Biochemist: What is the target?

Structural biologist: It is the ubiquitin-related modifier 1 homolog from Strongyloides, or possibly one domain of it. The site spans a glycine-rich turn and the stretch after it, from residue 8 to 17, a few central side chains, and the C-terminal tail.

Biochemist: The binder is a nanobody, numbered sequentially along its chain rather than by an antibody scheme.

Target: MEVELQFGGGVEMIFNNQKSIKINLDNNKKWTVKDILEWLLENLMKDCETPEIFIVNGNVRPGILVLINDCDWEILDGVNTVINNNDVITFISTLHGG

Starting binder: EVQLAESGGGLVEPGGSLRLSCAASGRDFSIYNIGWGRQAPGKQRELVATILPDGYPLYVDSVKGRFTISRDNAKNTVYLQMNSLKPEDTAVYYCNAEVYEDYDDIDESWGQGTQVTVSS

Here is the predicted structure of the unmutated complex.
């Protein structure tokens, strides 16, 4: 399963200015946004000294917008939103923090 | 829109230090991510450090531990303290201001740049 992760508003700095990263996930399990956040902590952010700038207690830091295929996750199921093949997940730190 | 003015560039020997300043004017400075990008000859501009409105600093790996970004809200100024400079840090350094007012509503400005040269 391939998913595109997009970052903006400063979050991309954690990933050395990569605004877009494509990742491959195991097709044999159900992936939610919560599972993606955990995967990020264990893989791309394993050496991050300050993960709380992005991910706190299984959720995004307050002020980060999360879009699934350009749809605000609050219209969907939030952290429990199911992720499918070729989905695009966007994380953007914004002016008002959400 | 915010207007940005950089200063503090110059020539320094490897291992040396420089402090860059970015003075902001126009729109409310406190709502922006303020940062520094750099462009070496023949390369694309890359952000190297950013400080969020709440004061949280972010760095790329190549400058972590050597560069420190800070802000002075009373002076609407952001500083980049660059220590342990290497020839690879040679570039024009640009101040950047960015804020997402919505996911697709970005207000971004760049300064005119200040040259940093690290050479023996």
């Amino acid at each position: 399963m391939e998913v595109e992760l997009q970052f903006g508003g400063g979050v991309e700095m954690i990933f050395n200015n990569q605004k877009s990263i494509k990742i491959n996930l195991d097709n044999n399990k159900k992936w939610t946004v919560k599972d993606i956040l955990e995967w990020l902590l264990e893989n791309l952010m394993k050496d991050c000294e300050t993960p709380e700038i992005f991910i706190v207690n299984g959720n995004v830091r307050p002020g980060i917008l999360v879009l699934i295929n350009d749809c605000d996750w609050e219209i969907l199921d939030g952290v429990n939103t199911v992720i499918n093949n070729n989905d695009v997940i966007t994380f953007i730190s914004t002016l008002h923090g959400g | 829109e915010v207007q940005l003015a950089e200063s503090g560039g110059g020539l320094v020997e490897p291992g040396g230090s420089l402090r860059l300043s970015c003075a902001a004017s126009g729109r409310d400075f406190s709502i922006y991510n303020i940062g520094w990008g750099r462009q070496a000859p023949g390369k694309q501009r890359e952000l190297v450090a950013t400080i969020l409105p709440d004061g949280y600093p972010l760095y790329v790996d190549s400058v972590k531990g050597r560069f420190t970004i800070s802000r002075d809200n009373a002076k609407n100024t952001v500083y980049l303290q660059m220590n342990s400079l290497k020839p690879e840090d040679t570039a024009v350094y640009y101040c950047n201001a960015e804020v997402y007012e919505d996911y697709d509503d970005i207000d971004e400005s760049w300064g005119q740049g200040t040259q940093v040269t690290v050479s023996s």

Structural biologist: Every structure and binding effect here is a computed estimate, presumably reasonable but never measured. In each trial, mutations go into the template, meaning the best design so far.

Biochemist: The first trial combines D54P and Y59F in CDR2. The binder's Asp54 forms a salt bridge with the target's Arg61, and Tyr59 grazes the target's Met13. True or false: the variant is predicted to bind less tightly than the starting design.

Structural biologist: False; it is predicted to bind more tightly and becomes the template. Pro54 has no stable contact, and Phe59 still only grazes Met13. The binder's Leu52 also loosens against the target's Ile53, and its Asp61 loses a hydrogen bond to the target's Asn16. The contacts don't explain the gain. Proline might stiffen the loop, but neither mutation can be credited alone.

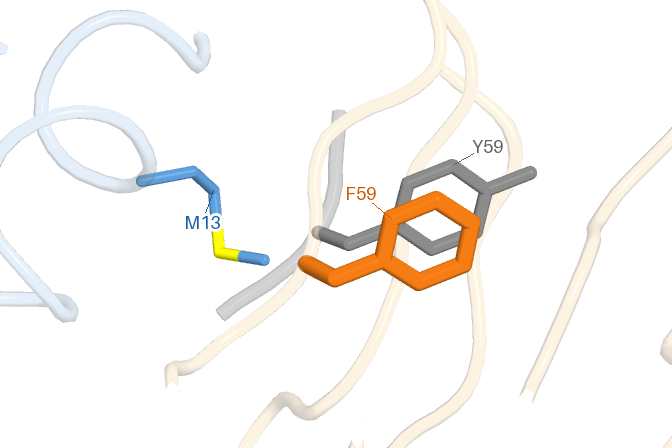
Y59F beside the target's Met13, with the old side chain gray, the new one orange and target residues blue. Only one of the repeated predictions is pictured each time, with dashes for its possible hydrogen bonds; the text follows the consensus of the predictions, so the two can differ.

Biochemist: Tyr103, in CDR3, rests against the target's Leu67. How would predicted binding shift with Y103F?

Structural biologist: It would probably not shift, so the template stays. Phe103 keeps that contact, and the binder's Glu101 picks up one with the target's Leu95. The hydroxyl seems dispensable.

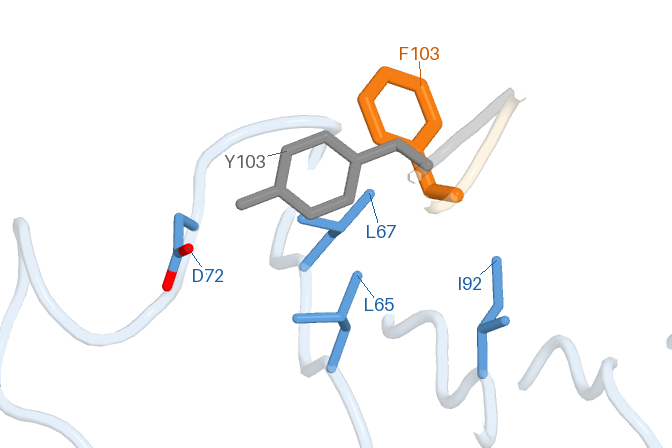
Y103F with the target's Leu65, Leu67, Asp72 and Ile92.

Biochemist: Next come L58V and Y100I. Leu58, in CDR2, lies against the target's Met13 and Ile53. Tyr100, in CDR3, contacts the target's Gly9, Ile92 and Thr94, and shares a main-chain hydrogen bond with its Leu95. Tell me whether the pair leaves predicted binding better or worse.

Structural biologist: Far worse. No reliable pose emerges, so there are no new contacts to read. Both replacements are smaller and branch close to the backbone, which may spoil the fit, but either could be responsible.

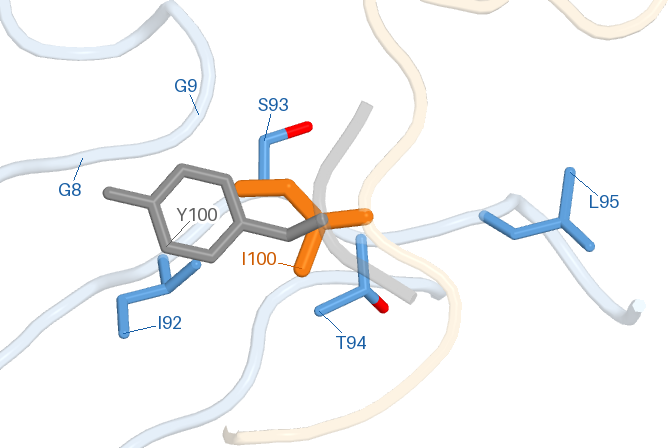
Y100I with the target's Gly8, Gly9 and Ile92 to Leu95.

Biochemist: Now L58W with E98R. Leu58 touches the target's Met13 and Ile53, while Glu98, in CDR3, sits near a like charge, the target's Glu12. True or false: predicted binding is weaker than the template's.

Structural biologist: True, much weaker, and the binder cannot be placed with confidence. Arginine could in principle relieve the repulsion, while tryptophan may be too bulky at 58. The pair cannot tell us whether the charge reversal would help alone.

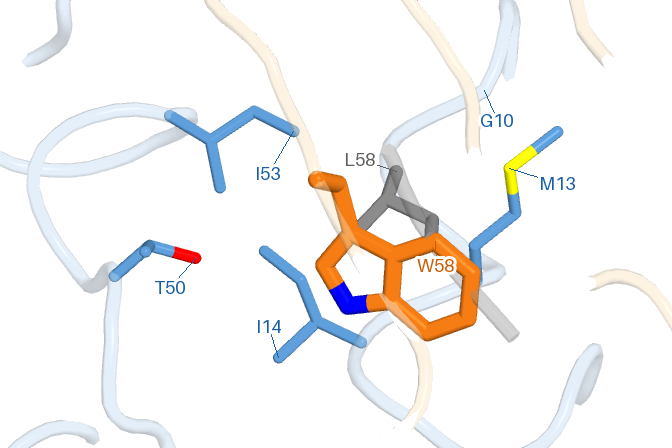
L58W with the target's Gly10, Met13, Ile14, Thr50 and Ile53.

Biochemist: Tyr56, in CDR2, leans on the target's Ile53. What would Y56W do to predicted binding?

Structural biologist: It would probably strengthen it, and this variant becomes the template. Trp56 keeps Ile53 and also reaches the target's Arg61. The broader indole ring plausibly covers more surface, and aromatic faces pair well with arginine side chains.

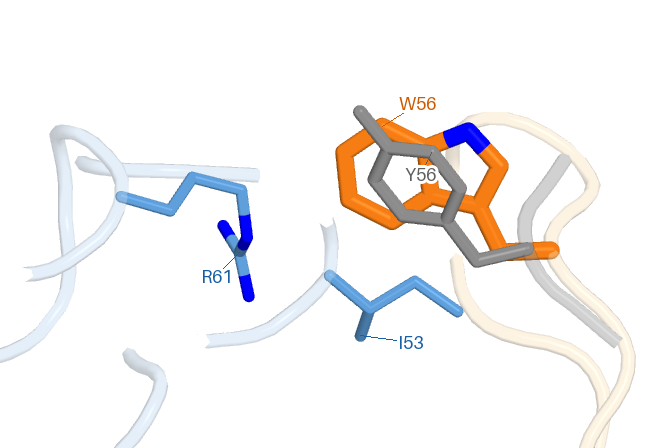
Y56W with the target's Ile53 and Arg61.

Biochemist: Leu52, also in CDR2, only brushes the target's Gly10, Ile53 and Arg61. Is L52F expected to bind better or worse than the new template?

Structural biologist: Neither; it looks about equal and is not kept. Phe52 settles against Gly10 and Ile53. The binder's Leu58 gains the target's Ile14, and its Asp61 regains the hydrogen bond to Asn16, but its framework Leu47 loses the target's Met13. Those changes may cancel.

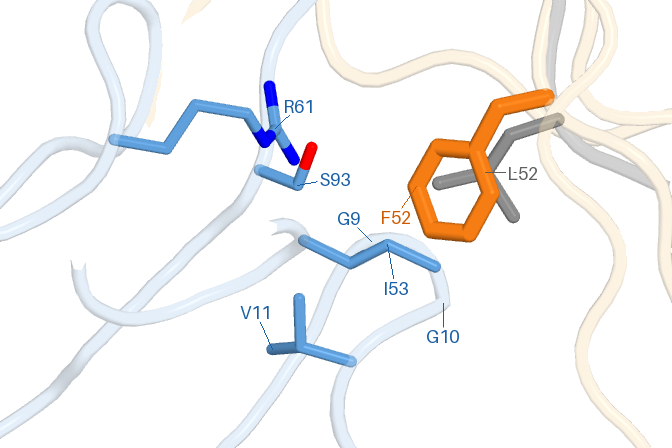
L52F with the target's Gly9, Gly10, Val11, Ile53, Arg61 and Ser93.

Biochemist: Back to Tyr103, which sits on the target's Leu67. True or false: Y103N is predicted to loosen binding.

Structural biologist: True, by a wide margin. Asn103 makes no lasting contact. Again the binder's Asp61 gains its hydrogen bond and Leu47 loses Met13, but both happen harmlessly with L52F. Since phenylalanine serves at 103, the likely cost is losing a large, nonpolar ring against Leu67.

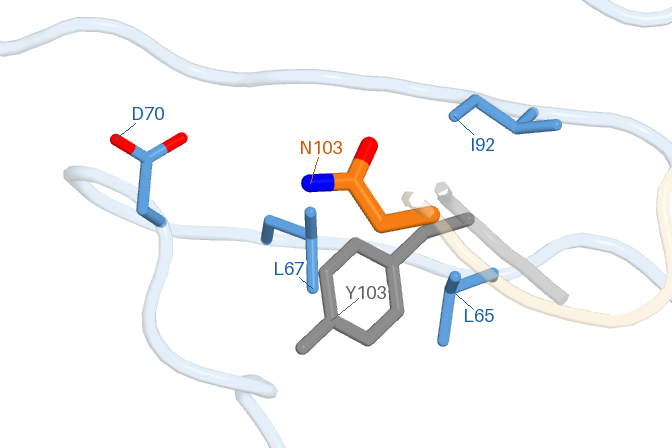
Y103N with the target's Leu65, Leu67, Asp70 and Ile92.

Biochemist: Val99, in CDR3, touches the target's Leu95. How would modelled binding respond to V99A?

Structural biologist: It would likely weaken sharply. Ala99 still touches Leu95, and the binder's Leu47 again leaves Met13. The contacts hardly explain so large a drop, though a lone methyl presumably buries less of the leucine.

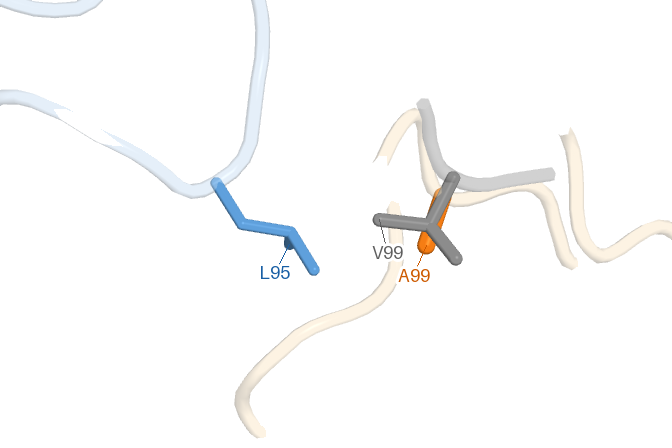
V99A beside the target's Leu95.

Biochemist: Take the same valine, against the target's Leu95, and make it V99R. Better or worse than the template in the prediction?

Structural biologist: Worse. Arg99 finds no steady partner, and the neighbouring Tyr100 loses both its contact with the target's Thr94 and its main-chain hydrogen bond to Leu95. Together with alanine, this suggests that valine's compact, nonpolar bulk helps seat CDR3 against the target's tail.

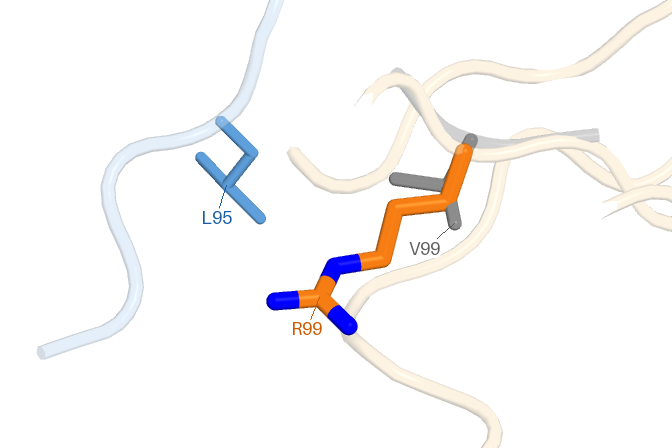
V99R beside the target's Leu95.

Biochemist: Next are L52Y and Y100D. Leu52 skims the target's Gly10, Ile53 and Arg61. In this template, Tyr100 lies against the target's Gly8, Gly9, Ile92 and Thr94, with the backbone bond to Leu95. True or false: the pair is expected to bind less tightly.

Structural biologist: True, far less tightly, with no trustworthy pose. Position 52 accepts phenylalanine, so I suspect the short, charged aspartate replacing a well-packed ring. Still, the new hydroxyl at 52 could contribute.

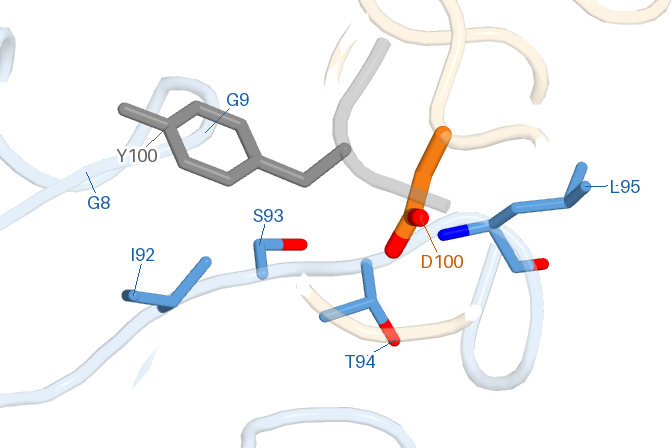
Y100D, with the variant laid onto the earlier design's pose, near the target's Gly8, Gly9 and Ile92 to Leu95.

Biochemist: Given Leu52's light contact with the target's Gly10, Ile53 and Arg61, how would predicted binding change with L52V?

Structural biologist: It would likely fall a long way. Val52 packs against Ile53, the binder's Trp56 gains the target's Glu52, and its Glu101 gains Leu95, so the contacts give no explanation. Leucine and phenylalanine both branch farther from the backbone, and perhaps valine's earlier branch distorts CDR2.

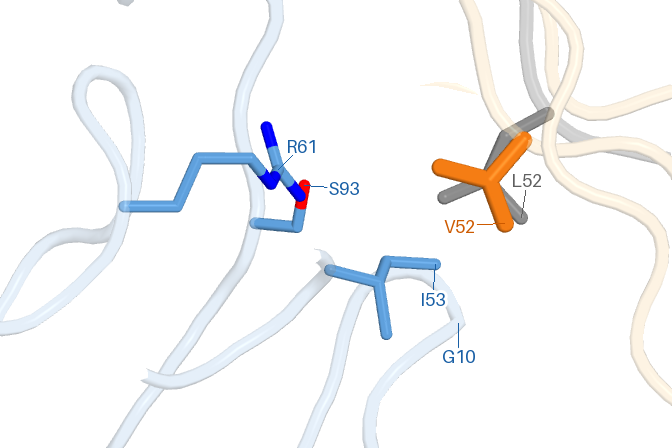
L52V with the target's Gly10, Ile53, Arg61 and Ser93.

Biochemist: Pro54 just reaches the target's last residue, Gly98. Tell me whether P54Y makes predicted binding better or worse.

Structural biologist: Worse. Tyr54 has no consistent contact with the target. The ring apparently gains nothing, while the loop gives up proline's constraint. That fits a role for proline in shaping CDR2, without proving it.

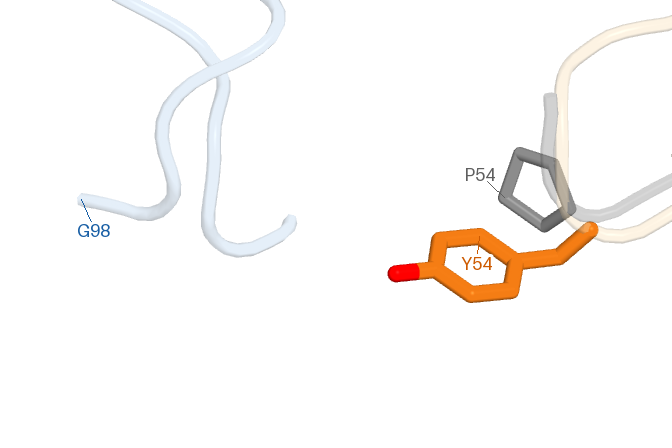
P54Y near the target's Gly98.

Biochemist: Now L58D with D102S. Leu58 rests on the target's Met13 and Ile53, and Asp102, in CDR3, grazes the target's Leu65. True or false: the modelled binding is weaker than the template's.

Structural biologist: True, far weaker, and no convincing complex forms. Burying a carboxylate against two nonpolar side chains is the likelier problem, although the serine's effect is not isolated.

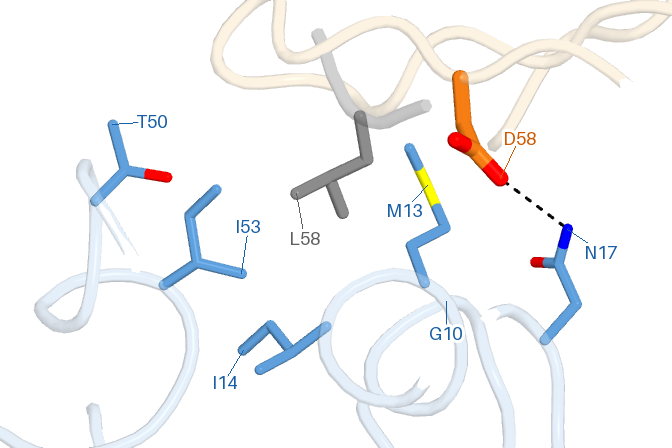
L58D with the target's Gly10, Met13, Ile14, Asn17, Thr50 and Ile53.

Biochemist: Pro53, in CDR2, has no regular target contact, and Val99 meets the target's Leu95. How would predicted binding shift with P53E and V99L together?

Structural biologist: It would likely weaken greatly, and the pose becomes uncertain. Losing proline may relax the loop, or leucine may fit poorly where valine sits. The two effects cannot be separated.

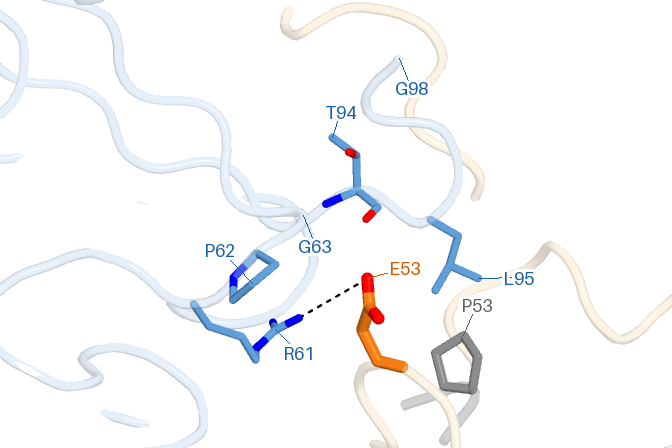
P53E with the target's Arg61, Pro62, Gly63, Thr94, Leu95 and Gly98.

Biochemist: What about L58F alone, replacing the leucine against the target's Met13 and Ile53? Is the predicted binding better or worse?

Structural biologist: Much worse. Phe58 keeps both contacts and adds the target's Ile14. However, the binder's Trp56 loses the target's Arg61, and its framework Val60 loses Met13 and Asn16. The ring seems to wedge its neighbours away, so an added contact can come at a net cost.

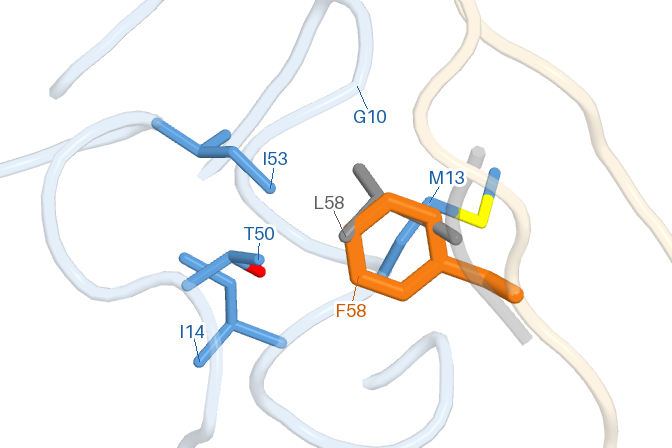
L58F with the target's Gly10, Met13, Ile14, Thr50 and Ile53.

Biochemist: Tyr100 covers the target's Gly8, Gly9, Ile92 and Thr94 and bonds to the Leu95 backbone. True or false: Y100L is predicted to bind less tightly than the template.

Structural biologist: True, far less tightly, with no dependable pose. This single mutation suggests that nonpolar character is not enough. Glycines leave the target's backbone exposed, and a flat ring can probably lie across it as leucine cannot.

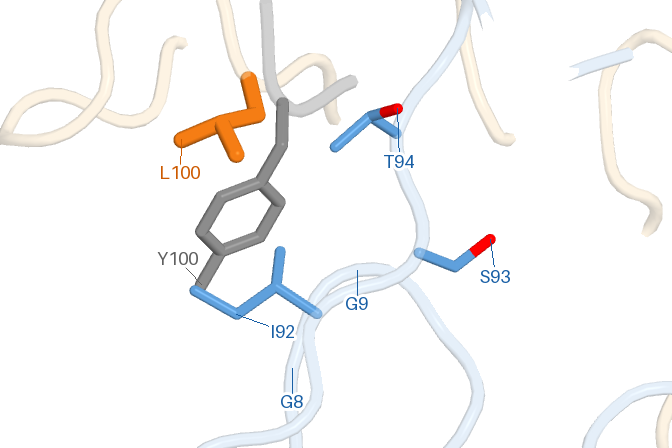
Y100L with the target's Gly8, Gly9 and Ile92 to Thr94.

Biochemist: Which design comes out best overall?

Structural biologist: The one carrying D54P, Y56W and Y59F. It is predicted to bind far better than the start, with moderate confidence in the modelled interface.

Final binder: EVQLAESGGGLVEPGGSLRLSCAASGRDFSIYNIGWGRQAPGKQRELVATILPPGWPLFVDSVKGRFTISRDNAKNTVYLQMNSLKPEDTAVYYCNAEVYEDYDDIDESWGQGTQVTVSS

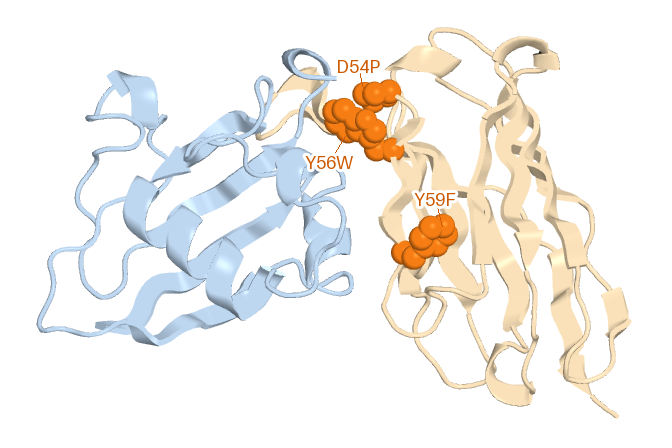
The whole final complex, with the target pale blue, the binder pale orange and side chains that differ from the start as orange spheres.

Biochemist: So what does this target want from a binder?

Structural biologist: The predictions favor closely fitted nonpolar and aromatic side chains. In CDR2, that means tryptophan at 56 against the target's Ile53 and Arg61, leucine at 58 against its Met13 and Ile53, and leucine or phenylalanine at 52. Proline at 54 is favored over tyrosine, and the starting salt bridge appears dispensable.

In CDR3, they favor valine at 99 against the target's Leu95, tyrosine at 100 between its glycine turn and tail, and tyrosine or phenylalanine at 103 against its Leu67. Binder positions 31, 33, 47, 50, 60, 61 and 101 add contacts, but their preferences are untested, and Glu98's like-charge pairing remains an open question.

The predictions argue against shrinking 52, 99 or 103, putting arginine at 99, crowding 58 with a ring, or trading Tyr100 for an aliphatic side chain.